# Side-chain swaps in a minibinder against a Hexacorallia RGS domain-containing protein

The starting design was a 64-residue minibinder that laid two helices across a mostly helical surface of its target, an RGS domain-containing protein from Hexacorallia. All structures and binding outcomes described here were computed, and none came from an assay.

Target sequence, possibly a single domain of the protein: METAKDNKYNPKPSREEVQEWGISFEKLLTSKTGVKIFHDFLKSQYSEENLLFWLAVEKLKKETDQATFKELAQSIYRDYLSAESPKEVSIDHKTRQHIEEVLEEPDQTVYDNAQRHVYYVMYQDCYPRFIVSNVFKALLISND

Starting binder sequence: DDEELREFLREFLEKYVRLLERSDDDDDDDDDDDELEAFAKGYLAKYKELFRREYRRFMAELAQ

Folding the sequences together gives this model.
């Protein structure tokens, strides 16, 4: 009877879940446990800002209160797109300028292009490096 | 996303798990570490090659 220690309070991913993360970046990013582990890896690589921005935009898109949506959209700009931010993500000038133009009355799509860009930046480099990292190797051969 | 890249990842992961399990069974681990490192380097090179093709398709779609 393994029910009392199984994943109720400190969920450990199954080997099947870990293997799915190795085939699908989307599966990694939609797993709460997977995101936490991937985030810790990115911190060790000094490159967490793209993930944090991506997640903040996902949270923004779930917000249904218009005043809260506007406030969150503006905080995302300040935290990730302002040149003075320690977590500034890299996006082209045209994309940044468009966001600035609509930020006073943002809609659901305000960050879509920027979010897609940082997704592909991570998918190109950080994700494949994660798959061959010691962290991911330990997960693949875990003896839970 | 790109089916070609996803299929490569499936094949890679199957081989990687087998290689890691072989390394776990063996008392003589030094050669296995070199093999794993070489395998990881080959993976990263091939991933980058396949991703360049996917990126070009992505940029072409954005231009529409």
């Amino acid at each position: 009877m393994e029910t009392a220690k199984d994943n109720k309070y400190n969920p450990k991913p199954s080997r099947e879940e870990v293997q799915e993360w190795g085939i699908s970046f989307e599966k990694l990013l939609t797993s709460k446990t997977g995101v936490k582990i991937f985030h810790d890896f990115l911190k060790s690589q000094y490159s967490e800002e793209n993930l944090l921005f991506w997640l903040a935009v996902e949270k923004l898109k779930k917000e249904t209160d218009q005043a809260t949506f506007k406030e969150l959209a503006q905080s995302i700009y300040r935290d990730y797109l302002s040149a003075e931010s320690p977590k500034e993500v890299s996006i082209d000038h045209k994309t940044r300028q468009h966001i600035e133009e609509v930020l006073e009355e943002p809609d659901q799509t305000v960050y879509d292009n920027a979010q897609r860009h940082v997704y592909y930046v991570m998918y190109q480099d950080c994700y494949p490096r994660f798959i061959v990292s010691n962290v991911f190797k330990a997960l693949l051969i875990s003896n839970d | 996303d790109d089916e070609e890249l996803r299929e490569f990842l499936r094949e890679f992961l199957e081989k990687y798990v087998r290689l890691l399990e072989r390394s776990d069974d063996d008392d003589d681990d030094d050669d296995d570490d070199d093999e794993l490192e070489a395998f990881a380097k080959g993976y990263l090179a091939k991933y980058k090659e396949l991703f360049r093709r996917e990126y070009r398709r992505f940029m072409a779609e954005l231009a529409q």

On the binder's first helix, L5 met target Y123, L9 and R10 lay against target I23, and F12 touched target I131. Binder L13, Y16, V17 and L20 gathered around target L140, and E21 formed a salt bridge with target R15. On the second helix, A40, Y43 and L44 covered the target patch around P128 and V132, while Y47, F51 and F58 followed the target helix bearing Q124, Y123 and Y120.

Each trial modified the template, meaning the best design so far, which at first was the starting design.

## 1. L13K+E21S

The predicted effect of L13K+E21S on binding was severely detrimental. Binder L13 had nestled among target Q19, G22 and L140, and E21 had paired with target R15. The variant could not be placed reliably on the target. Burying a lysine's charge in a leucine's site was a plausible cause, although the salt bridge was removed at the same time. Neither swap was kept.

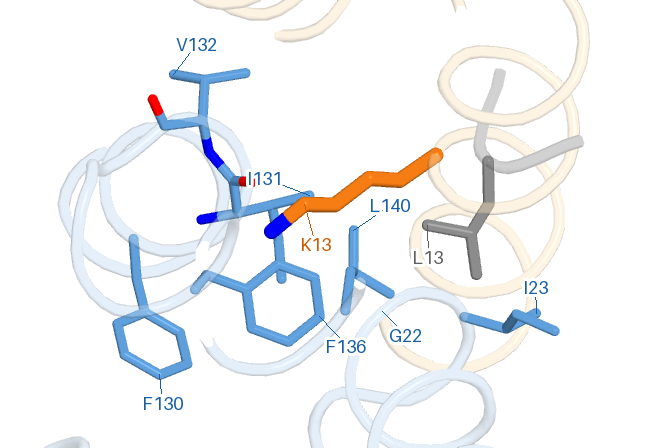
L13K overlaid on the template's pose near target G22, I23 and L140, with the old side chain in gray, the new one in orange and target residues in blue. Only one of the repeated predictions is pictured each time, with dashes for its possible hydrogen bonds; some don't hold up in repeat predictions, and the text doesn't count them.

## 2. Y16F

Carrying Y16F, the binder was predicted to bind much like the template. Phenylalanine touched the same target residues as tyrosine had: V132, K137 and L140. This suggested that the ring supplied the contact and the hydroxyl added little. The template retained Y16.

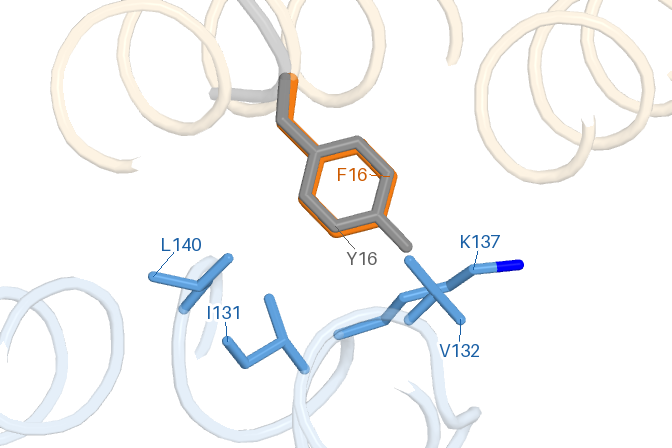
Y16F beside target I131, V132, K137 and L140.

## 3. E21M

The E21M variant, modelled with the target, seemed no different as a binder. It exchanged the salt bridge to target R15 for a nonpolar contact with target I141, so either the two were of similar value or neither mattered much. The salt bridge thus appeared replaceable, making L13K the likelier culprit in trial 1. E21M was not carried forward.

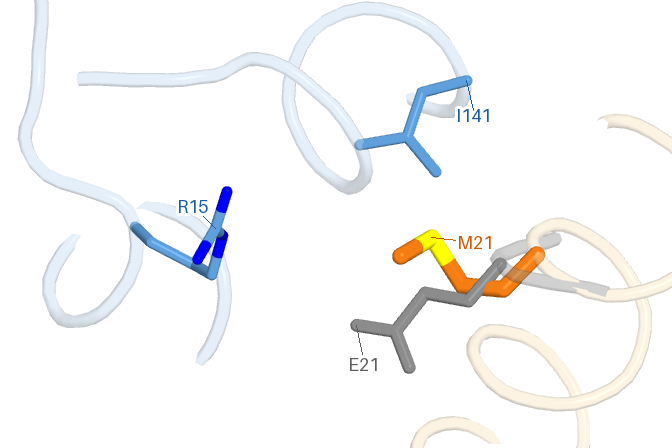
E21M with target R15 and I141.

## 4. Y47D

Y47D had a strongly detrimental effect on computed binding. Binder Y47 had rested against target Y123, Q124 and P128 and made a hydrogen bond to the backbone of Y123. With aspartate, no dependable bound arrangement emerged. The short, charged side chain probably could neither cover that surface nor reach the backbone, and the template kept its tyrosine.

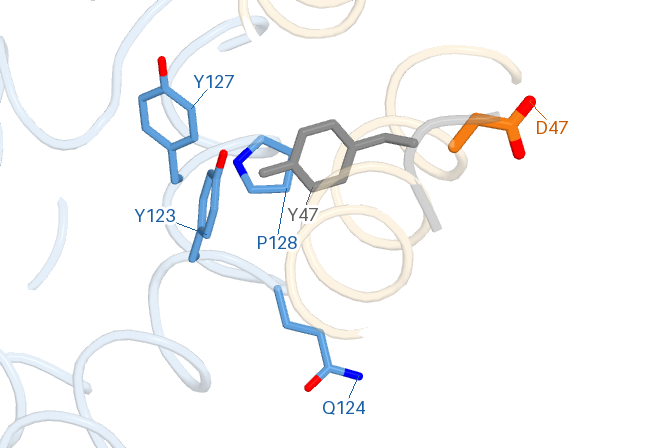
Y47D superimposed on the template's pose, among target Y123, Q124, Y127 and P128.

## 5. L20N+E54D

With L20N+E54D, the binder was expected to bind far worse than the template. Binder N20 still reached target K137 and I141 but lacked leucine's contact with L140, and D54 gave up a glancing contact with target Y120. Elsewhere, binder Y16 parted from target V132, and binder Y43 lost its hydrogen bond to the backbone of target P128. Poorer nonpolar coverage of target L140 was a reasonable explanation, but neither swap was tested alone. Both were dropped.

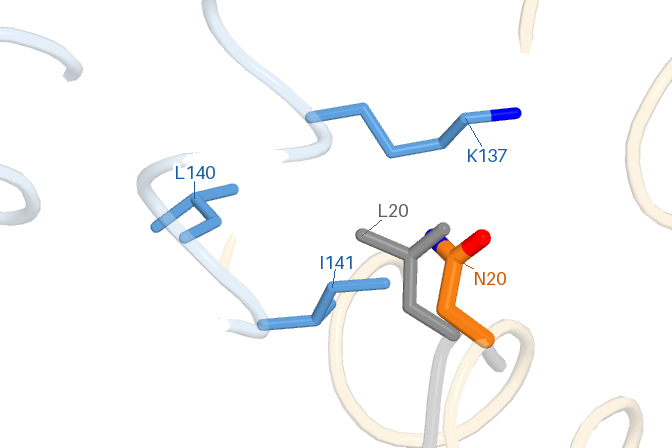
L20N next to target K137, L140 and I141.

## 6. L5V+L44E

In the modelled complex, the L5V+L44E variant appeared to be a much weaker binder. Binder L5 had touched target Y123, and L44 had sat against target P128, R129 and V132. The variant had no well-defined position on the target. Although target R129 offered a positive charge, a glutamate beside proline and valine would probably pay heavily for shedding water. This trial alone could not separate the swaps, and the template stood.

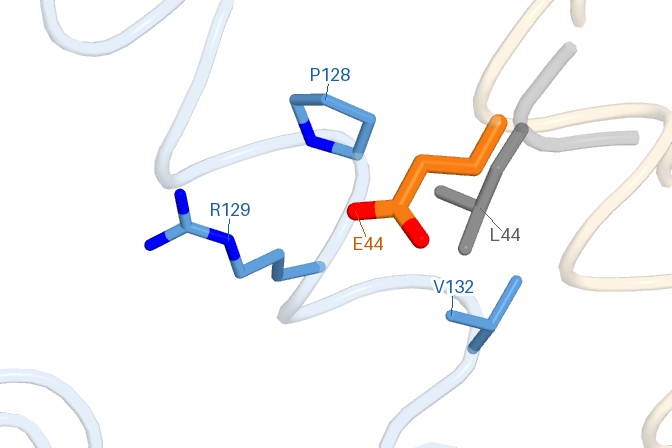
L44E facing target P128, R129 and V132.

## 7. L5M+F51Q

The effect of L5M+F51Q on predicted binding was neutral. Binder M5 only grazed target Y123, while Q51 held phenylalanine's contacts with target Y123 and Q124 but not Y120. Binder Y43 also lost its hydrogen bond to target P128. In return, binder E54 gained a hydrogen bond to target Y123 and binder Y55 settled against target Y120, which may have offset the losses. The pair was not adopted.

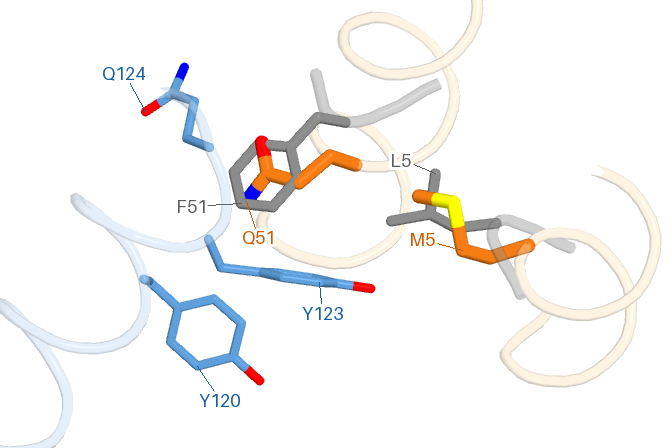
F51Q and L5M with target Y120, Y123 and Q124.

## 8. R6H+F51L

Bearing R6H+F51L, the binder was computed to bind far more weakly than the template. Binder R6 had brushed target I23, and H6 brushed both I23 and Y123. Like phenylalanine, binder L51 contacted target Y120, Y123 and Q124. The hydrogen bond from binder Y43 to target P128 disappeared, but that had also happened in the neutral trial 7. The contacts therefore did not explain so large a decline. Both swaps were discarded.

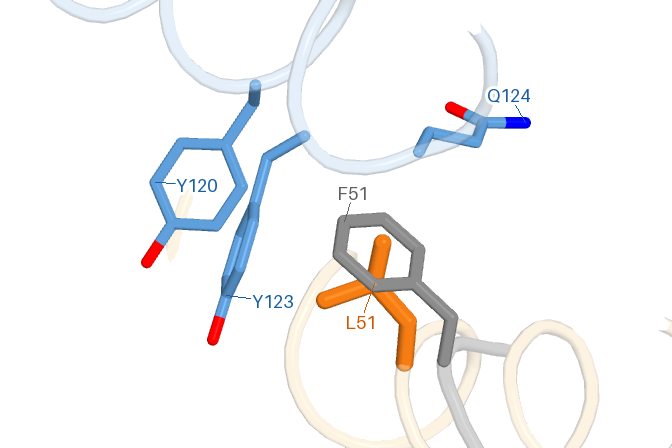
F51L against target Y120, Y123 and Q124.

## 9. L9F

Modelled with the target, the L9F variant looked like a far weaker binder. Binder L9 had leaned on target I23, whereas the phenylalanine version yielded no trustworthy complex. Since both side chains are nonpolar, the likely problem was a rigid ring too bulky for the space. The template was unchanged.

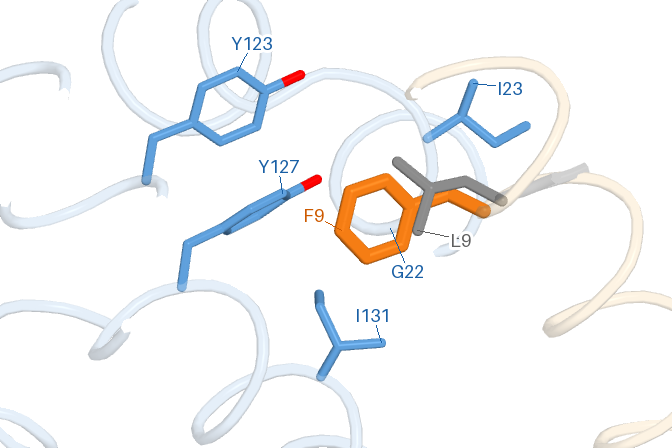
L9F laid onto the template's pose, with target G22, I23, Y123, Y127 and I131.

## 10. F51P

The computed effect of F51P was highly detrimental. Binder F51 had spanned target Y120, Y123 and Q124, and with proline no clear binding position was found. Proline lacks the backbone amide hydrogen that a helix needs, so it probably distorted the second helix as well as removing the ring. The swap was rejected.

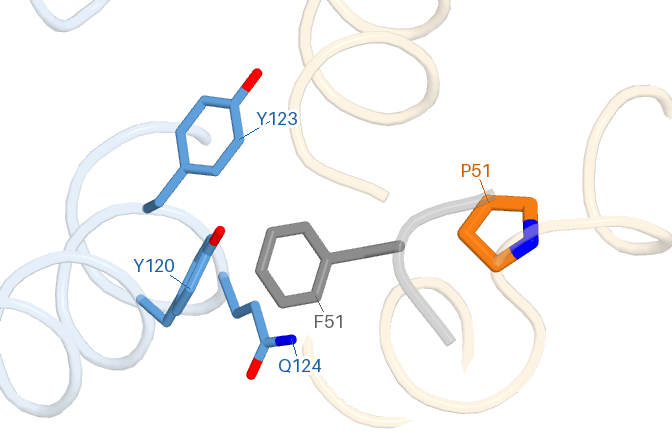
F51P near target Y120, Y123 and Q124.

## 11. L5V

Carrying L5V alone, the binder was predicted to bind better than the template. Valine preserved the contact with target Y123, and binder L9 now also reached target Y127. Binder Y43 lost both its hydrogen bond to target P128 and its contact with I131. The smaller side chain may have let the first helix seat more favorably. The result also pointed to L44E as the damaging swap in trial 6. The L5V design became the template.

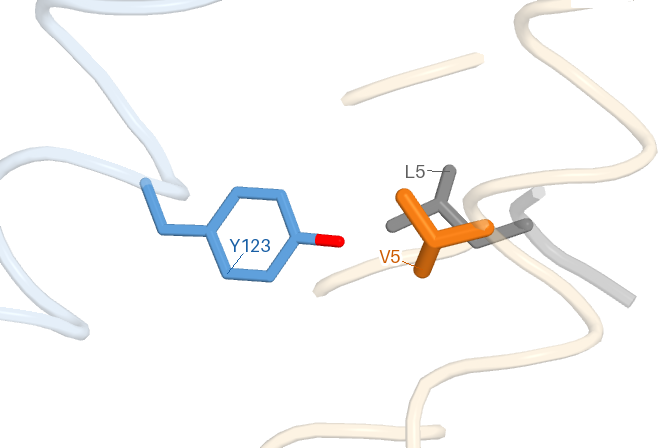
L5V beside target Y123.

## 12. R6E+Y55F

The R6E+Y55F variant, as modelled, seemed a much weaker binder. In the new template, binder R6 contacted target I23 and binder Y55 contacted target Y120, and both replacements did likewise. Binder L13, however, lost a contact with target I23. That small change hardly accounted for the outcome, which could have reflected the charge reversal, the missing hydroxyl or both. Neither swap was retained.

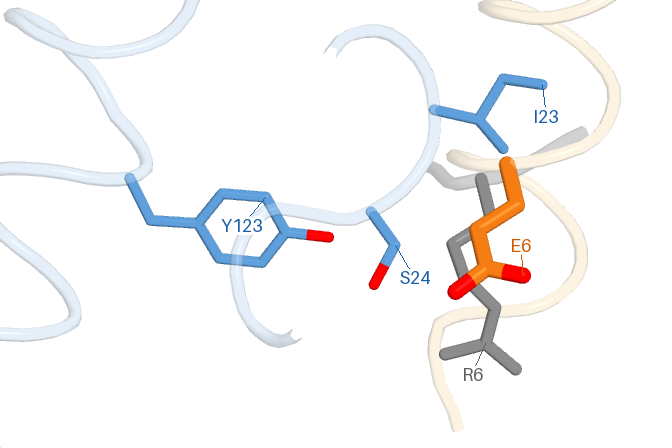
R6E with target I23, S24 and Y123.

## 13. V5I+Y55F

V5I+Y55F was predicted to have a sharply detrimental effect on binding. Binder V5 and Y55 had lain against target Y123 and Y120, respectively, and the variant could not be positioned with any certainty. Y55F had now appeared in two poor variants, which cast suspicion on it, but isoleucine's extra bulk at position 5 might also have mattered. The template stayed as it was.

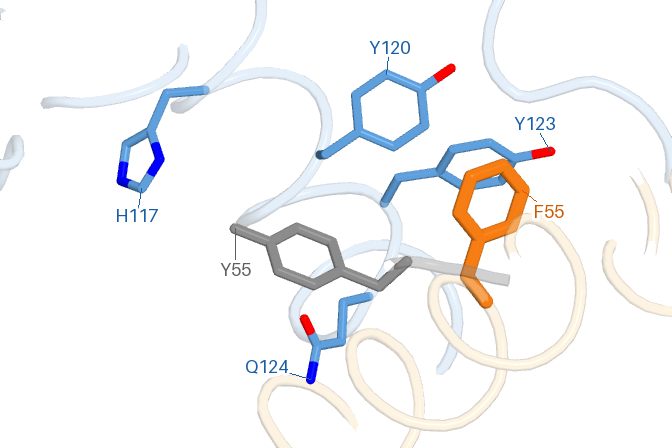
Y55F overlaid on the template's pose, near target H117, Y120, Y123 and Q124.

## 14. D2A

With D2A, the binder was expected to bind worse than the template. This position, in the loop before the first helix, touched target Y123 with either side chain, and binder Y43 even regained its contact with target I131. The contacts gave no clear reason for the decline, though aspartate's charge or polarity may have been useful. D2 was kept.

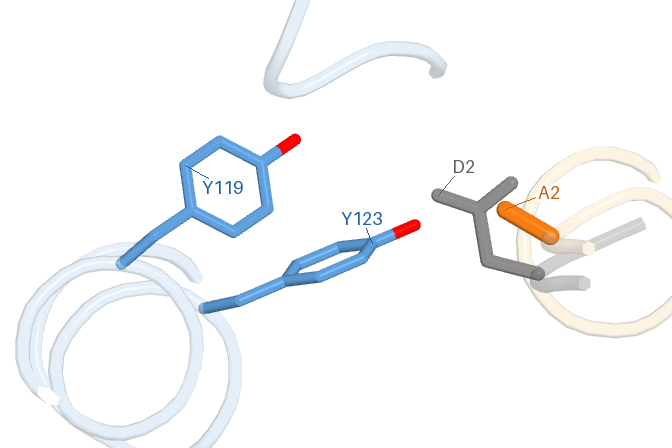
D2A alongside target Y119 and Y123.

## 15. L9N+R52E

Modelled in complex with the target, the L9N+R52E variant appeared to be a stronger binder. Binder N9 traded leucine's nonpolar contacts with target I23 and Y127 for a hydrogen bond to the backbone of target G22. Binder R52 had made no lasting contact, while E52 lightly touched target Q124. Binder Y43 recovered its contact with target I131, and binder L13 lost its own with target I23.

A compact amide able to bond to the backbone plausibly suited a site that had seemed too tight for phenylalanine, but the gain could not be assigned to either swap alone. Both entered the template.

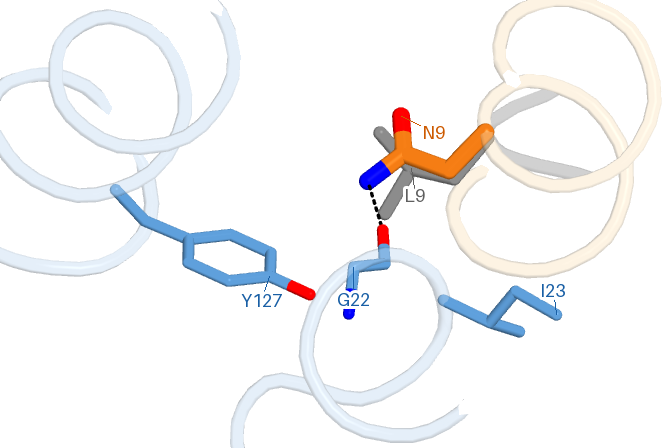
L9N with target G22, I23 and Y127.

## 16. Y16V

The effect of Y16V on predicted binding was detrimental. Binder Y16 had stretched across target V132, K137 and L140, whereas valine reached only K137. Together with the neutral Y16F swap, this suggested that the position needed the reach and surface of a ring. Y16 remained.

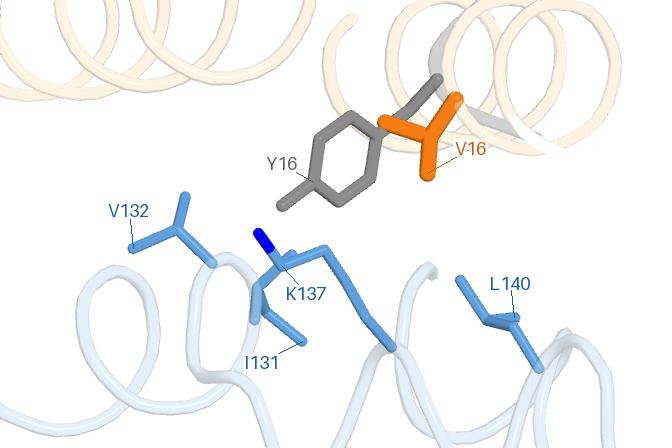
Y16V among target I131, V132, K137 and L140.

## The final design

The best design was that of trial 15, carrying L5V+L9N+R52E. It was predicted to bind far better than the starting design, and its interface was modelled with confidence. That interface included a hydrogen bond from binder D2 to target Y123, a possible clue to the cost of D2A.

Final binder sequence: DDEEVREFNREFLEKYVRLLERSDDDDDDDDDDDELEAFAKGYLAKYKELFEREYRRFMAELAQ

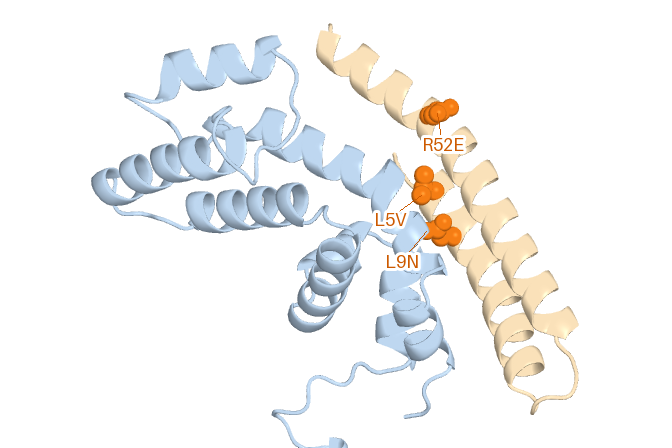
The whole final complex, with the target in pale blue, the binder in pale orange and the side chains changed by L5V+L9N+R52E as orange spheres.

## What the target wanted from a binder

The predictions favored a largely nonpolar two-helix face with a few well-placed hydrogen bonds. Around target L140, they favored leucines at binder positions 13 and 20 and an aromatic ring at 16. Around target P128, they favored a nonpolar residue at binder position 44 and tyrosine at 47, which also bonded to the backbone of target Y123. Binder F12 and Y43 covered target I131 and V132 but were never varied.

Near the binder's N-terminus, the preference was for compact side chains: aspartate at 2, valine at 5 and, in combination with E52, asparagine at 9. Binder position 21 tolerated methionine, and 51 tolerated glutamine when paired with M5.

The predictions argued against a bulky ring at binder position 9, proline at 51, alanine at 2, and short replacements for the rings at 16 and 47. On the less direct evidence of paired swaps, they also disfavored charge at 13 or 44, a polar residue at 20, and the tested combinations that replaced R6 or Y55.